# Fitting a minibinder to the helices of FliT

The helical surface of the flagellar protein FliT from Alkalibacterium mixes nonpolar side chains with amides and charged groups. A binder has to cover the greasy parts while offering partners to the polar groups it takes out of water. Here a 64-residue minibinder faces that problem. Structures and binding outcomes alike are predictions, with no experimental measurement behind them.

Target sequence: MTPSTNTIYILKKEHLQEMLDRLVNWDQSADSAQEVLDQNQATIEEIIELDKELSPDELSNFTENNRQLIEQVISVQEQLITIIKKESHELSKQMKQVNKRDKVVSHYMEKEESLFVDREV

Starting binder: MKFNFRKRLRAALRAFIEYRASGGDDSEEVQEIADELIEEFIDINDEQVDEPQRRLRAVFGLHQ

Modelled complex:
Amino acid sequence: MTPSTNTIYILKKEHLQEMLDRLVNWDQSADSAQEVLDQNQATIEEIIELDKELSPDELSNFTENNRQLIEQVISVQEQLITIIKKESHELSKQMKQVNKRDKVVSHYMEKEESLFVDREV
Amino acid sequence: MKFNFRKRLRAALRAFIEYRASGGDDSEEVQEIADELIEEFIDINDEQVDEPQRRLRAVFGLHQ
């Protein structure tokens, strides 16, 4: 019923590897980056539940024995987050440009539609 | 009582931009409000994507 400490360590390590696999297999798109981040957050919640069964010494032991894997996951996820932010900021610039140009574009579109209708005949 | 402020702000911003695109109020005041909402959305979005990284570091006692 209660898993052993060694079983918890194996599960935690498998969860970390699962997160890393998602990050390295990411297709570099902003839309899928958010999905990867959401999935990794769900996996972190599973790790948190497992940690409830561990003593402070057992938690520290896992971290020290798996430090390289943990740091690799953190590093690659930070890179993914940076890409999400960069694309969000670029999108906001485009939205602000469209927001400013909507007045001008709408005016031209009304003029263009009028000329287009006349020419269709 | 907790409002999901970020979700409500995103929905409001989308509705506002669609309203303007469909020939709604196009005044400079309304445009400035739209620009401010876009900036606020970006700030909230940046905080939301940073939260998972903070939690990940915290789980392993690696704050920063």

Each mutant is made from, and compared with, the working design, meaning the best binder so far. Replacements are always in the binder.

## The far end of helix 2

Arg55Lys with Leu56Tyr is predicted to diminish binding. Lys55 preserves the salt bridge to FliT Glu45. Leu56 lies against FliT Met19, Ile44 and Ile74, whereas tyrosine leaves Ile74 and hydrogen-bonds to the target's Gln77 and the backbone of Asn40 and Gln41. The binder shifts, and its Glu39 loses a salt bridge to FliT Lys96. The bulky ring is the likelier cause, though it is not tested alone.

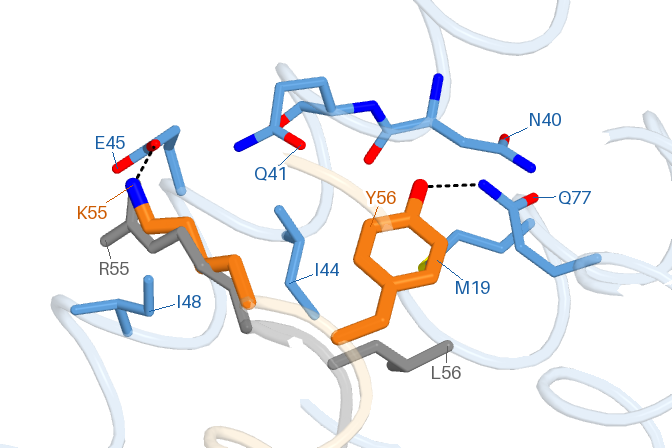
Arg55Lys and Leu56Tyr, with old side chains gray, new ones orange, and FliT residues including Met19, Ile44 and Glu45 blue. Throughout, dashed lines are the polar contacts of just the one model drawn; the text counts only contacts that most of the models share.

Val49Ile with Gln53Lys gives a predicted loss. Ile49 stays on FliT Ile81 and Lys85, trading Leu37 for Ile84. Lys53 rests against FliT Glu78 but lacks glutamine's hydrogen bonds to the target's Gln77 and Ile74 backbone. A nearby opposite charge may be poor compensation, although either replacement could be responsible.

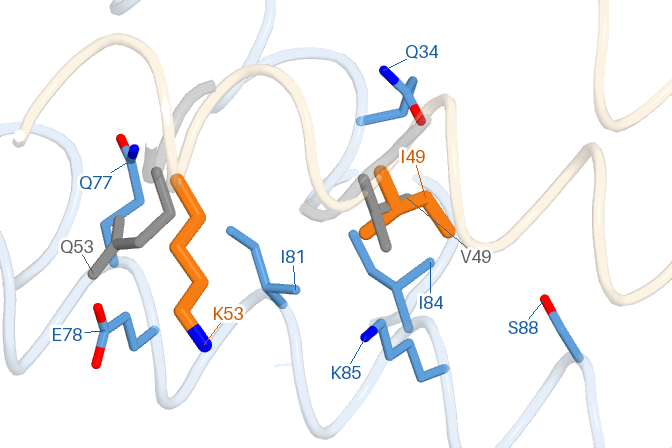
Val49Ile and Gln53Lys beside FliT Gln77, Glu78, Ile81 and Ile84.

## Along helix 1

Lys2Ile with Phe16Tyr is predicted to boost binding, and this mutant becomes the working design. Position 2 has no lasting contact before or after. Tyr16 reaches FliT Met95, which phenylalanine does not steadily touch. The binder's Arg14 and Ile17 also settle onto FliT Leu91, with Ile17 meeting the target's Gln94. Closer packing of helix 1 may explain the gain, but neither replacement can take sole credit.

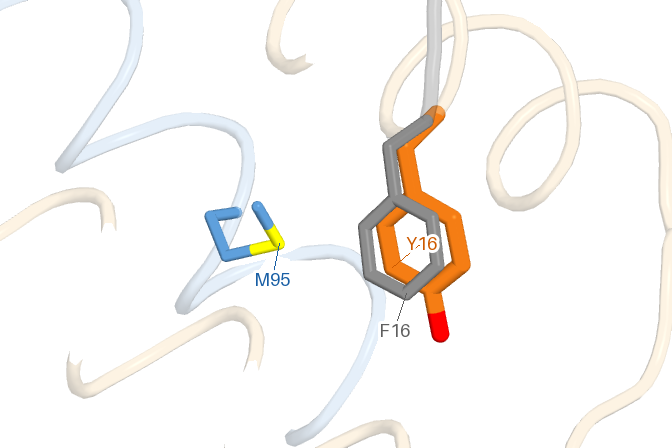
Phe16Tyr near FliT Met95, with the old binder overlaid on the new pose.

Ala21Glu leaves predicted binding about level and is not kept. Alanine only grazes FliT Val98, and the longer glutamate lies against it, apparently to little benefit.

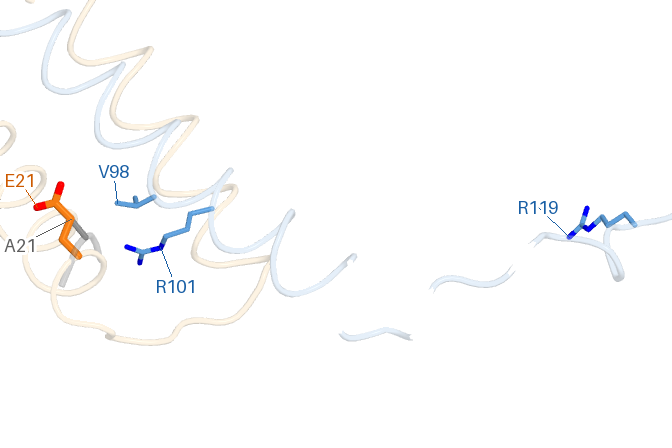
Ala21Glu with FliT Val98, Arg101 and Arg119.

Arg6Leu brings a predicted gain and joins the working design. Arginine's salt bridge to FliT Asp38 disappears, and leucine finds no steady partner, so the local contacts do not explain the result. Elsewhere, the binder's Asn45 gains a hydrogen bond to FliT Gln34, which may contribute.

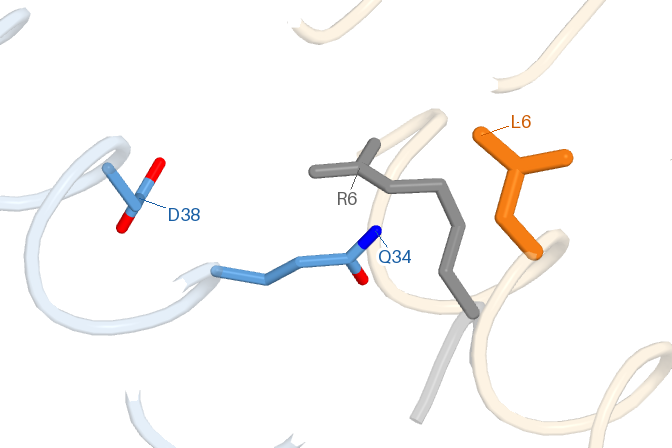
Arg6Leu beside FliT Gln34 and Asp38.

## Polar side chains on helix 2

Asp35Phe is predicted to diminish binding. Aspartate hydrogen-bonds to FliT Asn99, while the ring cannot and lies on the target's Met95 and Lys96. The binder's Arg14 and Ile17 also leave FliT Leu91. The new nonpolar contact seems not to repay these losses.

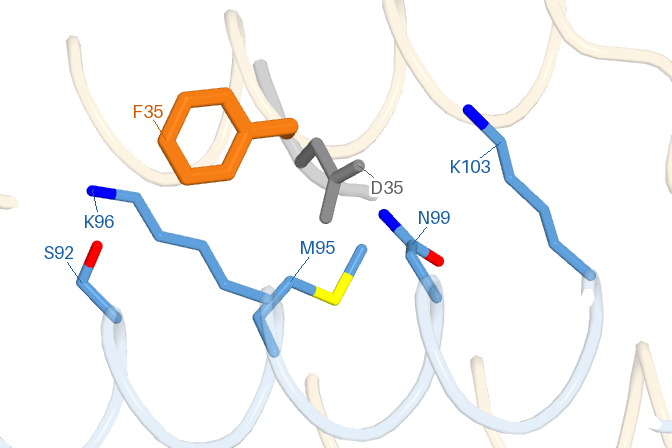
Asp35Phe among FliT Met95, Lys96 and Asn99.

With Arg55Gln, predicted binding is essentially unchanged, and the working design keeps arginine. Glutamine gives up the salt bridge to FliT Glu45 and merely brushes the target's Gln41 and Ile44. That ion pair appears to be worth little, perhaps because water competes well for both charges.

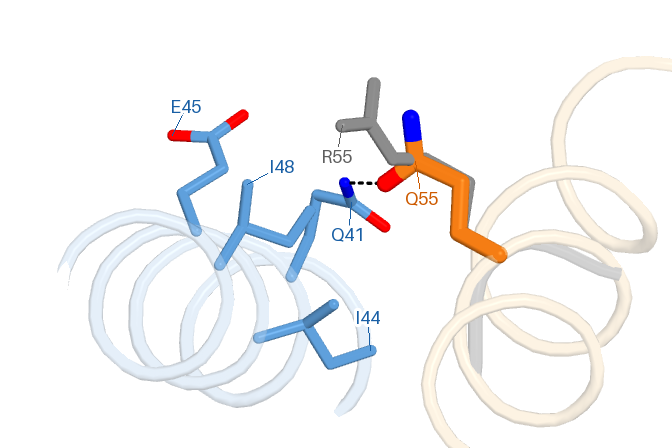
Arg55Gln near FliT Gln41, Ile44 and Glu45.

Pairing Asp35Phe with Asn45Phe produces a large predicted loss. Phe35 again exchanges FliT Asn99 for Met95 and Lys96. Phe45 sits against FliT Ile84 and Ser88, where asparagine hydrogen-bonds to Gln34 and Ser88. The drop exceeds that of Asp35Phe alone, pointing to an added cost at position 45.

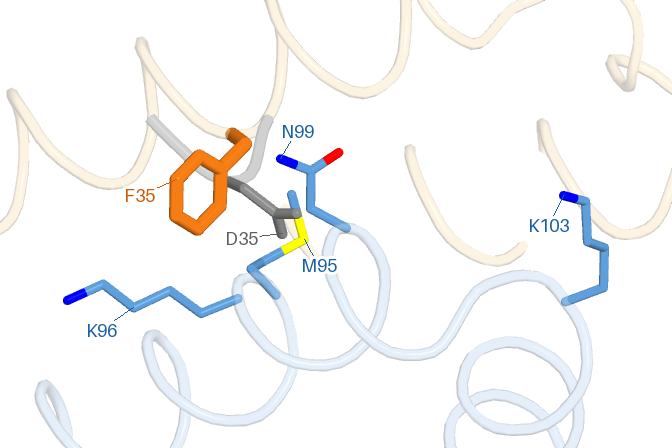
Asp35Phe in the double mutant, with FliT Met95, Lys96 and Asn99.

Asn45Phe by itself is predicted to diminish binding sharply, so it needs no help from position 35. The same hydrogen bonds vanish and helix 1 rearranges: the binder's Ile2 and Phe3 bond through their backbone to FliT Asp38, while its Ile17 leaves FliT Leu91 and Gln94. A small amide seems to suit this polar spot much better than a ring.

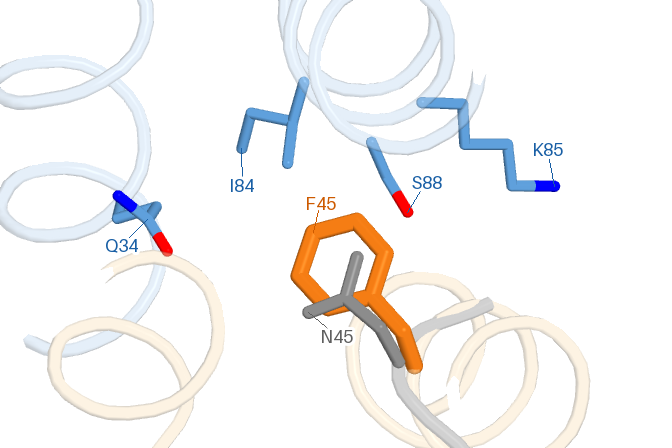
Asn45Phe beside FliT Gln34, Ile84 and Ser88.

For Gln31Met with Phe41Tyr, the result is a predicted loss. Met31 touches FliT Asn99 and Lys103, but the backbone hydrogen bond to Asn99 is gone. Phe41 skims FliT Ser88, and tyrosine holds no steady contact. Helix 1 again loses contacts with the target's Leu91 and Gln94. The effects of the two replacements cannot be separated.

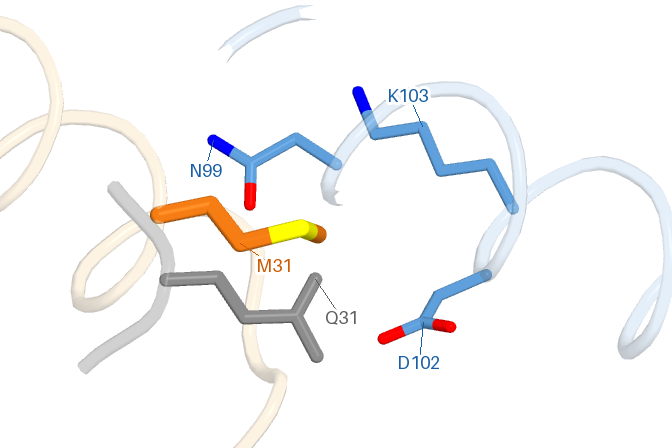
Gln31Met with FliT Asn99, Asp102 and Lys103.

## Both helices and the tail

Ala21Glu, now in a working design that carries Leu6, is predicted to diminish binding. This time glutamate fails to settle on FliT Val98, and the binder's Arg14 and Ile17 come away from FliT Leu91. The contrast with the earlier neutral result suggests that a replacement's effect depends on the rest of its helix.

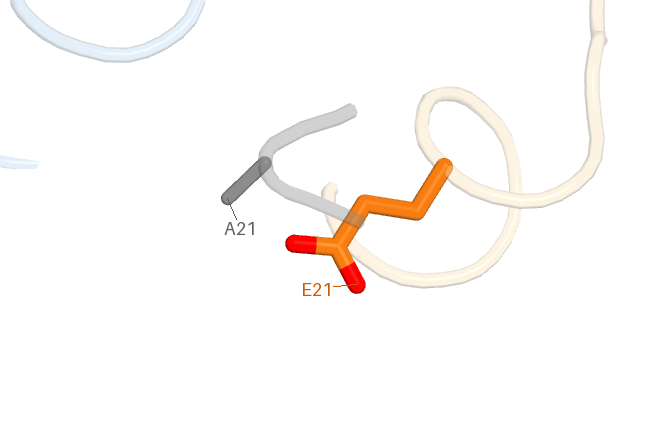
Ala21Glu, with the old binder overlaid on the new pose and no FliT residue close enough to draw.

Arg10Glu with Asp35Pro leads to a steep predicted loss. Glu10 leans on FliT Leu91, which arginine only skirts. Pro35 has no stable target contact, and the hydrogen bonds from binder positions 20, 31 and 35 to FliT Asn99 all disappear. Proline lacks a backbone NH and may distort helix 2, though the charge reversal could also matter.

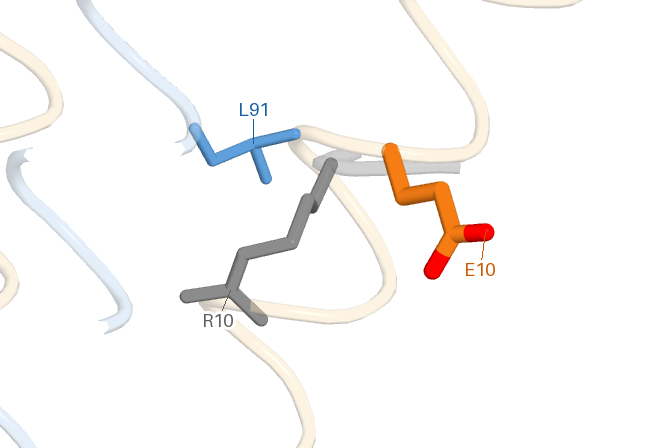
Arg10Glu near FliT Leu91, with the old binder superimposed on the new pose.

Leu62Met makes no appreciable difference to predicted binding and is set aside. In the tail loop, methionine turns glancing contacts into packing against FliT Arg67, Ile70 and Ile74, and adds Glu71. Meanwhile the binder's Phe60 loses FliT Ile47, so the changes may cancel.

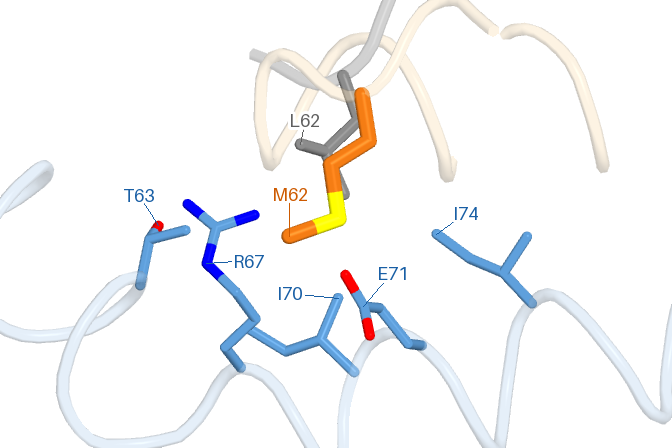
Leu62Met against FliT Arg67, Ile70, Glu71 and Ile74.

Arg10Val with Val49Ile is predicted to diminish binding greatly. Val10 meets FliT Leu91, and Ile49 retains valine's target partners, Leu37, Ile81, Ile84 and Lys85. Yet the binder's Ala34, Ile38 and Glu39 lose FliT Met95, Leu91 and Ser92, respectively. Extra bulk at position 49 might lever helix 2 away, or Arg10 might support the pose indirectly. Neither replacement is tested alone.

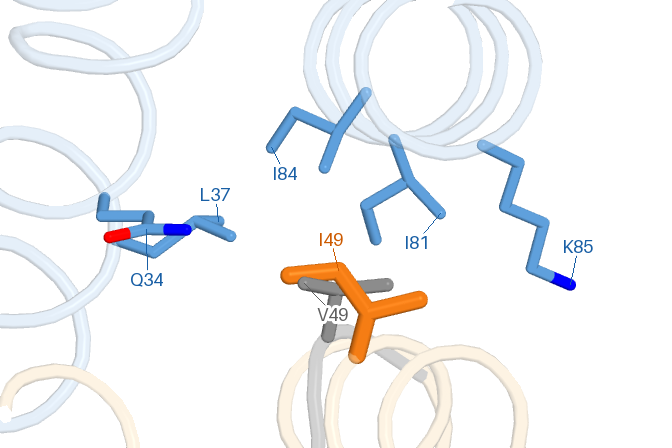
Val49Ile among FliT Leu37, Ile81, Ile84 and Lys85.

## Opposite FliT Leu91 and Met95

Ala34Pro results in a large predicted loss. Alanine nestles against FliT Met95, whereas proline makes only faint contact with the target's Asn99. The binder's Arg20 and Gln31 also lose their hydrogen bonds to that asparagine, as might follow if proline disturbs the early turns of helix 2.

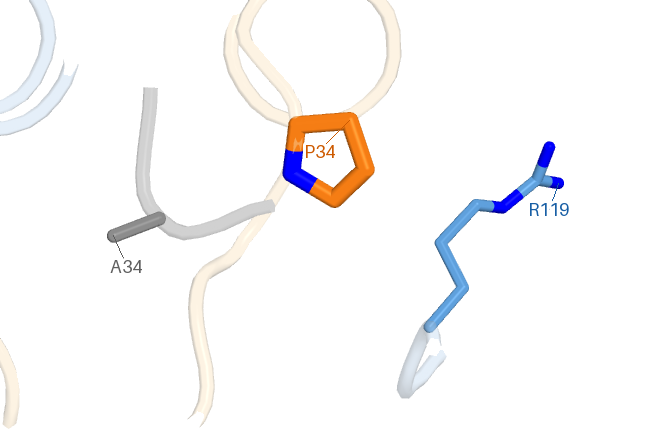
Ala34Pro with FliT Arg119, the old binder laid over the new pose.

Arg14Gln with Ala34Glu is predicted to diminish binding severely. Gln14 gives up arginine's contact with FliT Leu91, and Glu34 leaves the target's Met95, scarcely reaching Asn99. The binder's Ile17 and Ile38 lose FliT Leu91 too. A long, charged side chain probably fits poorly in alanine's place, although Gln14 may share the blame.

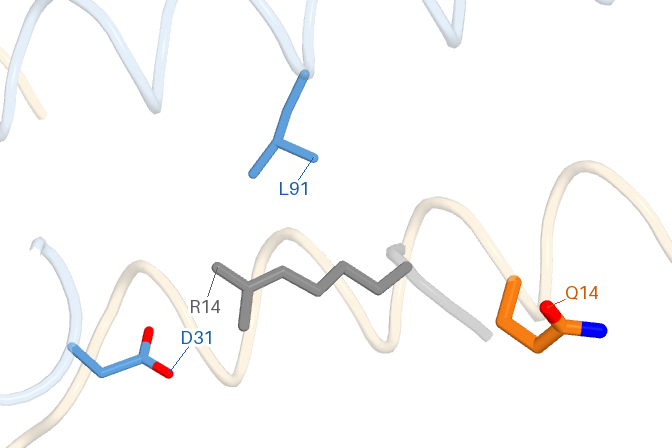
Arg14Gln beside FliT Asp31 and Leu91.

## The whole interface

The best design carries Lys2Ile, Arg6Leu and Phe16Tyr. It shows a large predicted gain over the starting binder, and its interface is modelled with confidence.

Its sequence: MIFNFLKRLRAALRAYIEYRASGGDDSEEVQEIADELIEEFIDINDEQVDEPQRRLRAVFGLHQ

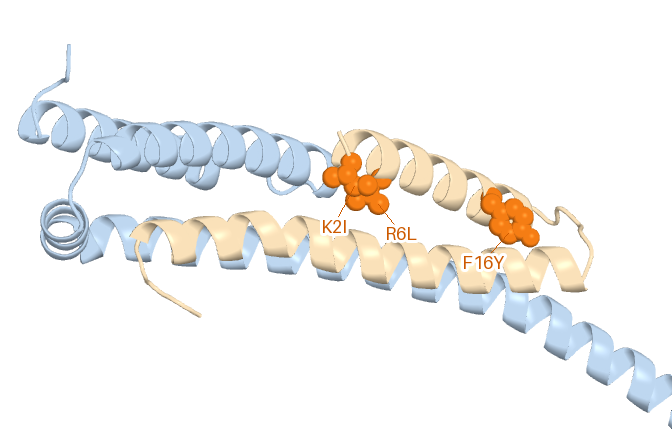
The whole complex, with FliT pale blue, the binder pale orange, and the side chains from Lys2Ile, Arg6Leu and Phe16Tyr as orange spheres.

The predictions favor a binder whose helix 2 matches FliT's alternating chemistry. Nonpolar Leu56, Val59 and Phe60 cover the target's patch around Leu16, Met19, Ile44 and Ile48, while the binder's Val49 meets FliT Ile81. Small Ala34 and aliphatic Ile38 lie on FliT Met95. Helix 1 adds Arg14, Tyr16 and Ile17 over the target's Leu91 and Met95. Several of these roles rest on modelled contacts alone.

Between the nonpolar patches, the predictions favor hydrogen-bonding residues: Asn45 facing FliT Gln34 and Ser88, Gln53 facing FliT Gln77, and Asp35, Arg20 and the Gln31 backbone around FliT Asn99. The salt bridges from binder positions 6 and 55 appear dispensable, with leucine preferred at 6.

The predictions argue against phenylalanine at binder positions 35 and 45 and proline early in helix 2. Less certainly, they disfavor larger side chains at 34, 49 and 56. New contacts tend not to improve predicted binding when they come at the expense of those around FliT Leu91, Met95 and Asn99.